User: The target is a bacterial thioesterase domain-containing protein: MSEYGCQSAWSTQSQQTMDIKEKTSIQSLKARGKTIPTDENHRYQWQQEFNALPAMIAFGSKLDISDDTVVKVVLAEILPQHLGGLGSDYVNGAVVAGLFDASLGVAGAVHYLGQPAGTVELSIKFIRAIHGPTVTAYAVALKRSDSVCFVEGNLFNEGRLCAMASGMVALATAAKGADELRW

The starting minibinder is: HFFFLFPFLQYLNFPMIHDAGEDTSPYTYTFVFKFKLPLEPDGTYYATLRLTMFFDSDEEAEKMFKDKEKQIKELEKKYPVKIELSLTKS

The two are predicted to dock like this:
């Protein structure tokens, strides 16, 4: 309800209630990350559009790009669809991959000013099993070229690092143009 | 506009078996998924997903690999996607 009418408070809340390991990870990512090349109002508009996508709604996750550098994707409620199969109470590793795809993907895509872009490489190292209740991915862009952006991120549950990722986001037109230029 | 892998990822069940910091698992494997998807209005989108995780044994990793091969065949019947899967021991 109120998510459309307010700026994200995760920066303030994360400073007040977040585990020191999670705070340190965010600070490290922010220090190495590239500033998102748009103002707060445009980030808020993109956030609203992304969170309205049928795939995001079905997945149950929310994007937060209120910070000028770090992209946040939250799975605020773990549902049975997120668990790891028969008899497993752990979050499915594919759900972790989806959270990184969204977070790293957006972290790169915002640097191409709304042009079609997507994840072309995503590498994930799974560290710790996740029970719930909430899973949060943080991502930044490390380096941008004209057509490719290197991204990385970390994923937390209960203040503990549960997975790490790196990847590449590329412009759709650059990938198509590269095919034509293989000459 | 963006195109992402996560609409397909939820169908690839990967239960995480071990915690980092446990003095338990010497077996590290990487599952490599190479996706081929159509782009609208034309073209082809290629993406590579690498999932690295710990296993109690080589047999456990092999069993999961076979399970994923079956899941991929079902996904390819349902969606216009092609997925090549390989397994690498680290």
């Amino acid at each position: 309800m109120s998510e459309y009418g307010c700026q994200s408070a995760w920066s303030t809340q994360s400073q007040q209630t977040m585990d020191i390991k999670e705070k340190t990870s965010i600070q490290s990512l922010k220090a190495r990350g590239k500033t998102i090349p748009t103002d707060e109002n445009h980030r808020y508009q993109w956030q609203q559009e992304f969170n309205a996508l049928p795939a995001m709604i079905a997945f149950g996750s929310k994007l937060d790009i209120s910070d000028d550098t770090v992209v946040k994707v939250v799975l605020a409620e773990i549902l049975p669809q997120h668990l790891g199969g028969l008899g497993s109470d752990y979050v499915n590793g594919a759900v972790v991959a989806g959270l990184f795809d969204a977070s790293l993907g957006v972290a790169g895509a915002v640097h191409y000013l709304g042009q079609p872009a997507g994840t072309v490489e995503l590498s994930i190292k799974f560290i710790r099993a996740i029970h719930g209740p909430t899973v949060t991915a943080y991502a930044v862009a490390l380096k941008r070229s004209d057509s490719v952006c290197f991204v990385e991120g970390n994923l937390f549950n209960e203040g503990r690092l549960c997975a790490m990722a790196s990847g590449m986001v590329a412009l759709a037109t650059a990938a198509k143009g590269a095919d034509e230029l293989r000459w | 506009h963006f195109f992402f892998l996560f609409p397909f990822l939820q169908y690839l069940n990967f239960p995480m078996i071990h915690d980092a910091g446990e003095d338990t698992s010497p077996y590290t494997y990487t599952f490599v998924f190479k996706f081929k998807l159509p782009l609208e209005p034309d073209g082809t989108y290629y993406a590579t997903l690498r999932l690295t995780m710990f296993f109690d044994s080589d047999e456990e990793a092999e069993k999961m690999f076979k399970d994923k091969e079956k899941q991929i065949k079902e996904l390819e019947k349902k969606y216009p996607v092609k997925i090549e899967l390989s397994l690498t021991k680290s």

Model: Every verdict on binding here comes from a predicted interface score, and the structures too are computed rather than measured.

User: What happens with the binder swaps F6W, P15L, Y45N and L51Y?

Model: This candidate is far inferior by the score. F6, in the first helix, nestles among the target's A55, M56, F59, G98, D101 and A102. W6 keeps only F59 of these and moves toward A94 and V95, perhaps because it is too bulky. L15 and N45 lose contact with the target's G84 and T119, respectively, while Y51 adds A97. No single swap can be blamed.

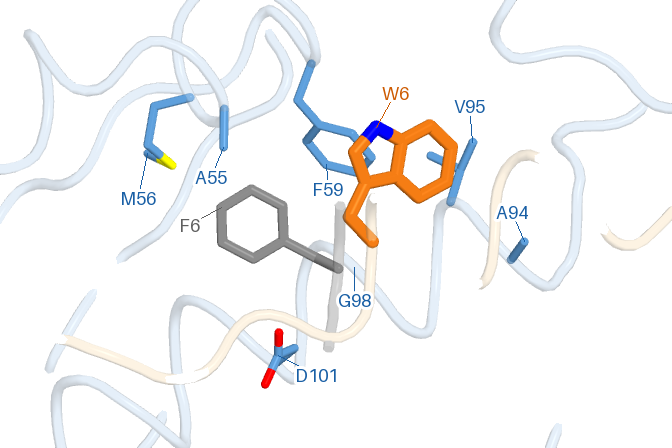
F6W near target M56, F59 and D101, with the old side chain gray, the new one orange and target residues blue. Dashes in these pictures mark polar contacts in a single prediction; the text counts only contacts that most of the models share.

User: And F4Q with A47Q?

Model: The score is about level, so the parent sequence stays. Loop residue Q4 gives up phenylalanine's packing against the target's F50. On the second strand, Q47 adds hydrogen bonds to target D101 and T119, which may compensate.

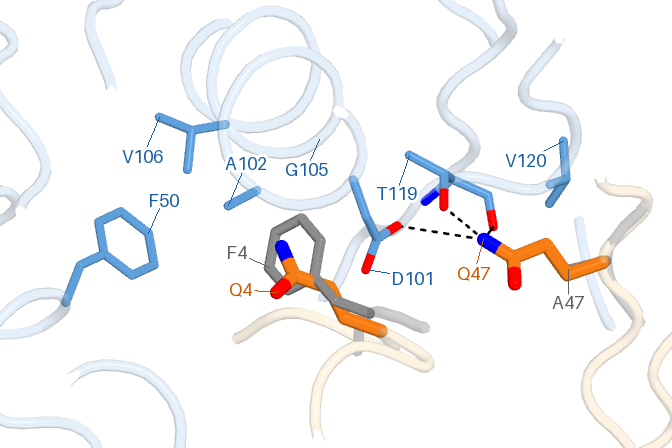
A47Q and F4Q with target F50, D101, T119 and V120.

User: How about F4M and L51G?

Model: By the score, that pair is inferior. M4 still meets the target's F50, though not D101. Glycine removes the side chain that lay against target I124 and F126, and it tends to destabilize strands, making L51G the likelier cause.

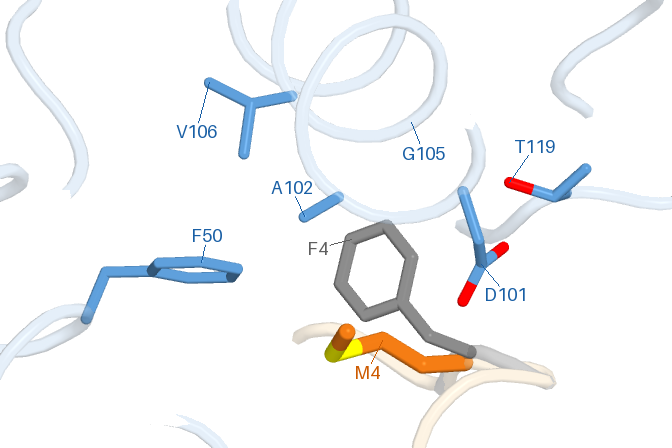
F4M beside target F50 and D101.

User: What do F6V and L49Y do?

Model: They give an inferior score. The shorter V6 retains only F59 and G98 of the target's pocket, probably underfilling it. Y49 keeps target L122 and adds a hydrogen bond to D101, apparently too little to make up the loss.

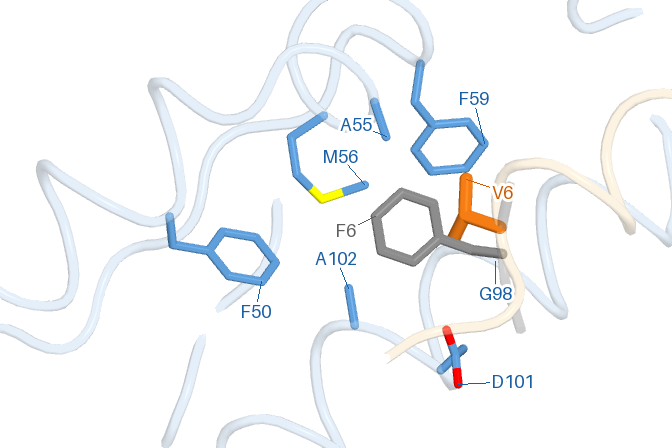
F6V among target M56, F59, G98 and D101.

User: What about F4W with Y45S?

Model: The score hardly moves. Neither new residue holds a steady contact, so packing on the target's F50 and a hydrogen bond to its T119 backbone disappear. Those contacts seem dispensable in this parent sequence.

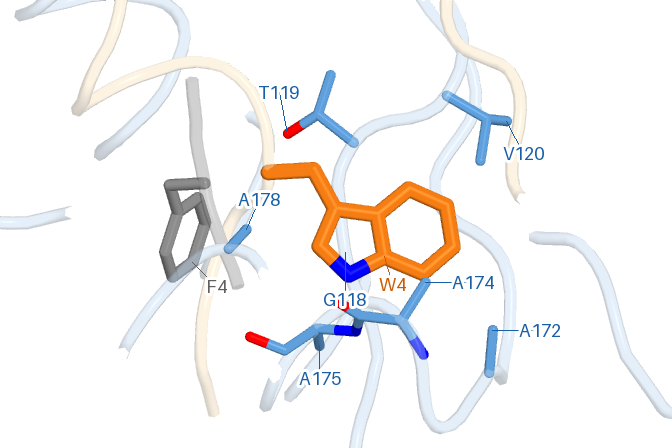
F4W with target G118, T119, V120 and A175.

User: Suppose the swaps are F2V, F14T, D19Y and A47L.

Model: This candidate roughly ties with the parent sequence. V2 adds target G105 and V106, and L47 adds T119 and E121. Y19 rests on the target's R128 and A129 but loses a hydrogen bond. T14 preserves the bonds to target N92 and G93, which use its backbone and need no ring.

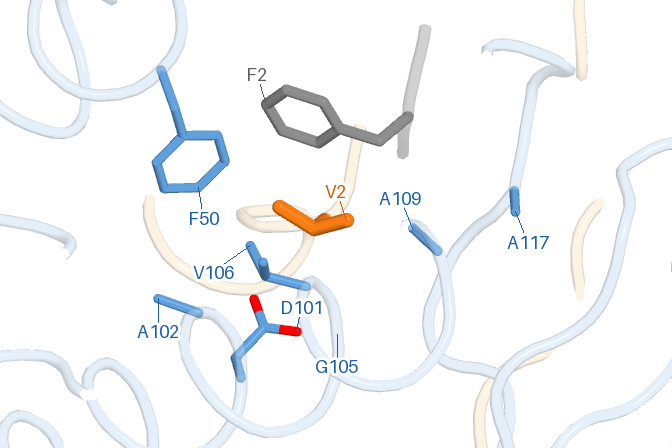
F2V near target F50, G105 and V106, with the old binder laid onto the new pose.

User: And H1S with N13K?

Model: Again the score is essentially unchanged. S1 trades packing on the target's P116 for a backbone bond with A117. Loop residue N13 hydrogen-bonds to target G84 and N92; the longer lysine instead reaches the backbone of Q81 and L83, plausibly an even exchange.

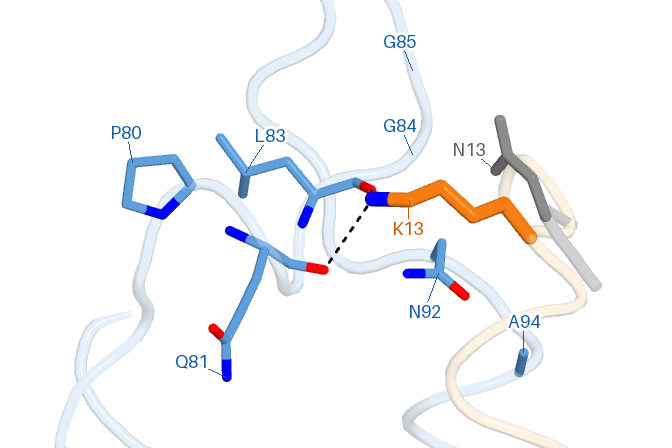
N13K among target Q81, L83, G84 and N92.

User: How do V32K and Y46E fare?

Model: The result is superior by the score and becomes the parent sequence. Y46 only grazes the target's V120, whereas E46 forms a backbone bond with A175 and lies against G177. Binder T44 also bonds to G177, and Y45 settles on the target's A172 and A175. K32 has no steady contact. Engaging the target's C-terminal stretch may explain the gain, though neither swap is tested alone.

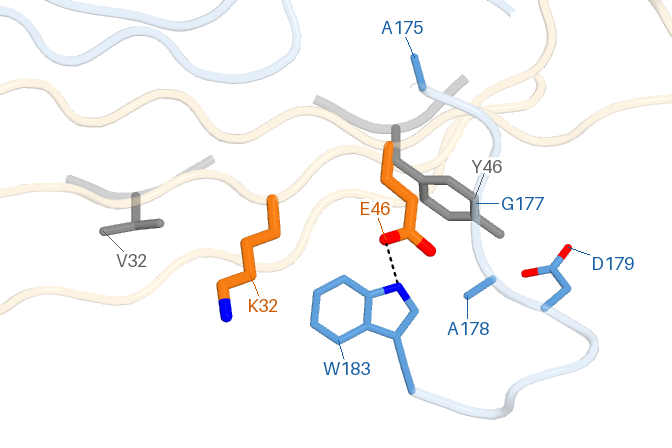
Y46E and V32K with target A175, G177 and W183.

User: From there, what about F2V and R50K?

Model: Their score matches the parent sequence's, more or less. V2 loses the target's F50 and A109. K50 drops the salt bridge to target E121 but keeps its backbone bonds with L122 and I124, suggesting that strand pairing matters more than the charge pair.

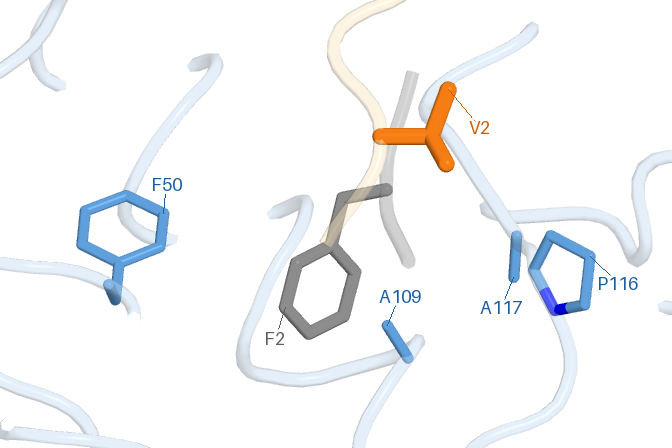
F2V near target F50, A109 and A117.

User: And N13K with K82E?

Model: That combination scores as inferior. Here K13 loses asparagine's bonds to target G84 and N92 without finding replacements. Position 82 has no steady contact either way, yet binder T44 and E46 let go of the target's G177. Since N13K is tolerated in the earlier candidate, context or K82E may be responsible.

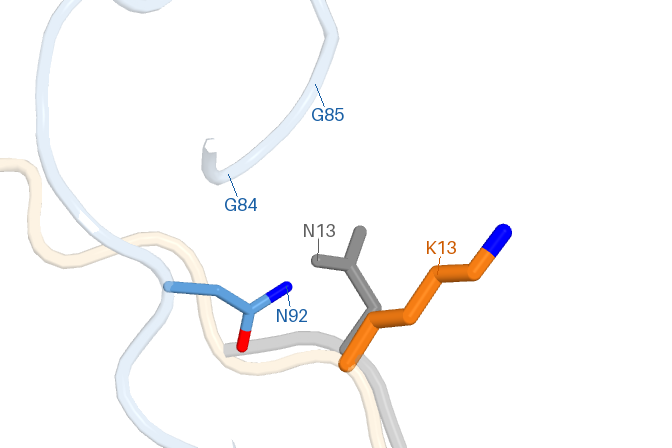
N13K beside target G84 and N92.

User: What comes of H1E, F3R, T48M and T52S?

Model: The candidate is inferior by the score. E1 gains a backbone bond with the target's A117, and M48 and S52 preserve strand pairing. R3, however, loses phenylalanine's packing on target A117, G118 and A172, a nonpolar patch probably ill suited to a charge. Binder T44 and Y45 also lose contacts with the target's C-terminal stretch.

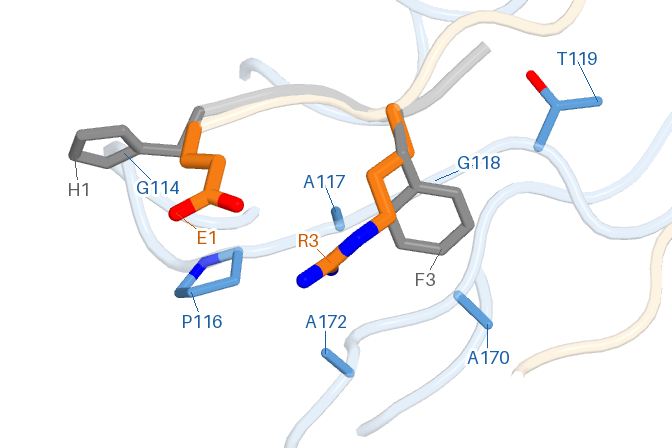
F3R and H1E near target A117, G118 and A172.

User: How about F6Y, F14Q, Y45F and F54L?

Model: The score marks this one as far inferior. Y6 loses the target's M56 and G98, perhaps because a hydroxyl fits poorly in that greasy pocket. Q14 keeps its backbone bonds, F45 shifts from target A172 and K176 toward G118 and V120, and L54 loses a marginal touch on F126. Contact with target G177 goes too.

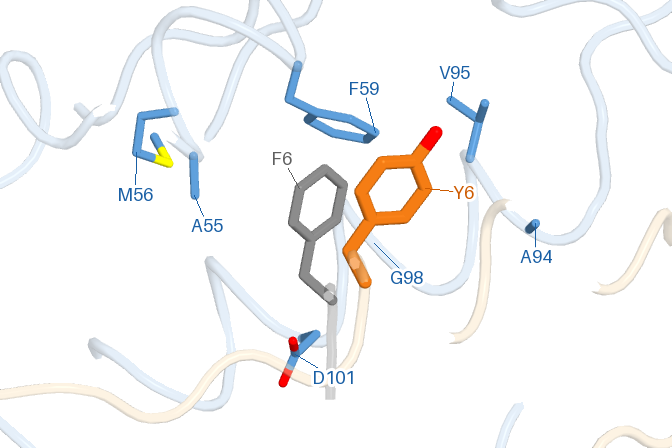
F6Y among target M56, F59, G98 and D101.

User: What if the swaps are L5V, F6L, E46V and R50Y?

Model: That is far inferior by the score, and the binder shifts position. L6 only brushes the target's pocket, V5 loses a backbone bond to D101, and V46 releases A175 and G177. Y50 keeps the strand pairing but not the salt bridge to target E121. Weakening several anchors together could account for the shift.

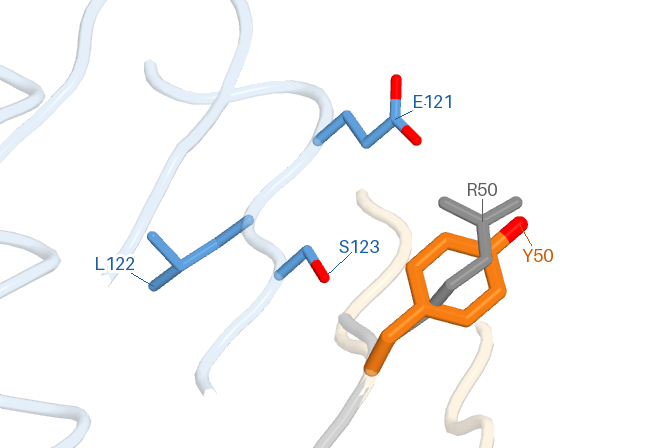
R50Y alongside target E121, L122 and S123.

User: And M16F, G43Q, Y79A and E84K?

Model: By the score this candidate is superior, and it takes over as the parent sequence. In the binder's loops, F16 leaves the target's F126 and A129 for the aromatic Y90, and Q43 gains contact with K176. On the third strand, K84 lies against target W183, a ring that suits lysine's long, cationic side chain. A79 has no steady contact. Credit cannot be divided among the swaps.

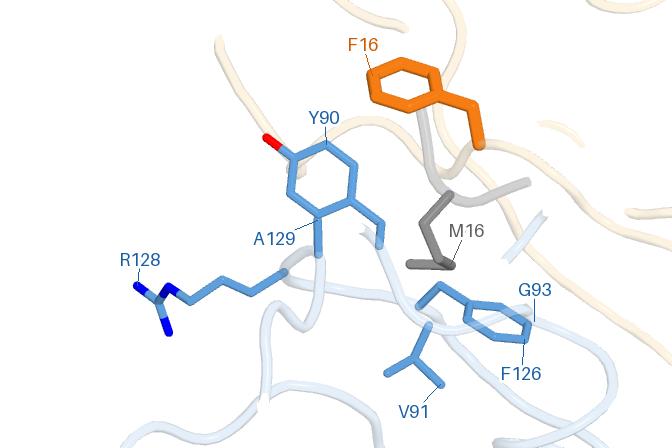
M16F near target Y90, F126 and A129.

User: What do E46I, A47V, L49V and K82I give?

Model: A far inferior score, with no reliably predicted binding position. In the parent sequence, these residues meet the target's A175 and G177, V120, L122, and L181 and W183, respectively. Crowding the strands with branched side chains might disturb the fit, but there are no trustworthy new contacts to show it.

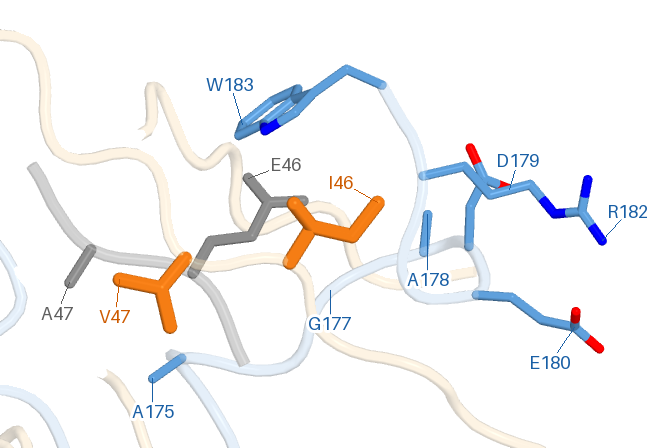
E46I and A47V near target A175, G177 and W183, with the variant laid onto the earlier design's pose.

User: And F14L with K84I?

Model: These are inferior by the score. L14 keeps phenylalanine's contacts with target N92, G93 and A94, while I84 loses W183. That points toward K84I, although binder N13 also loses its bond to target G84, and H1 and F2 lose some packing.

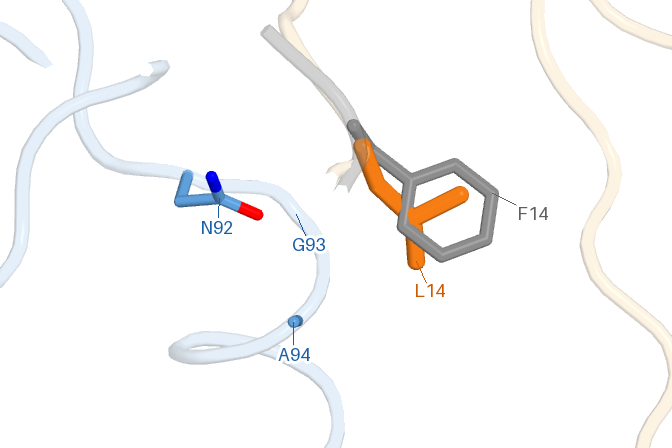
F14L beside target N92, G93 and A94.

User: Which design is best overall, and what does this target want?

Model: The best carries V32K, Y46E, M16F, G43Q, Y79A and E84K. It is far superior to the start by the score, with a confidently predicted interface: HFFFLFPFLQYLNFPFIHDAGEDTSPYTYTFKFKFKLPLEPDQTYEATLRLTMFFDSDEEAEKMFKDKEKQIKELEKKAPVKIKLSLTKS

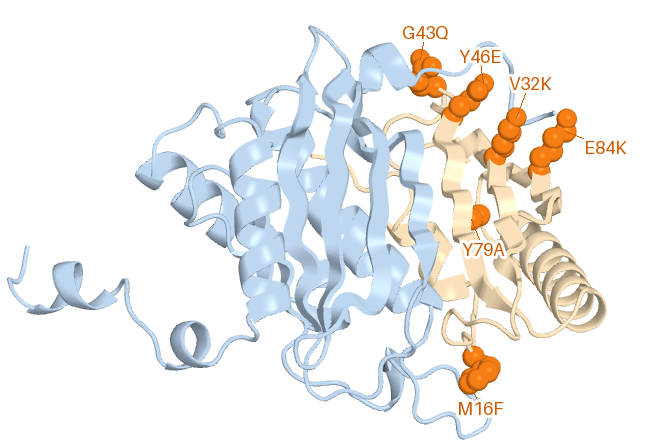
The final complex, with the target pale blue, the binder pale orange and side chains that differ from the start as orange spheres.

The predictions favor a binder strand, T48 to T52, that pairs with the target's V120 to F126 and supplies nonpolar side chains at L49, L51 and M53. They favor phenylalanine at binder position 6, against target M56, F59 and G98: every larger, smaller or more polar replacement tried appears in an inferior candidate, though always with other swaps.

Around that core, the modelled binder uses aromatic F3 near target F50 and F16 on Y90, with N13 and the F14 backbone bonding to N92. Its Q43 to E46 segment holds the target's C-terminal stretch, while K32, K34 and K84 meet W183.

Positions 2 and 4 look more forgiving, and the salt bridge to target E121 appears optional. The predictions argue against a charge at binder position 3, glycine at 51, and branched hydrophobic residues in place of E46 or K84.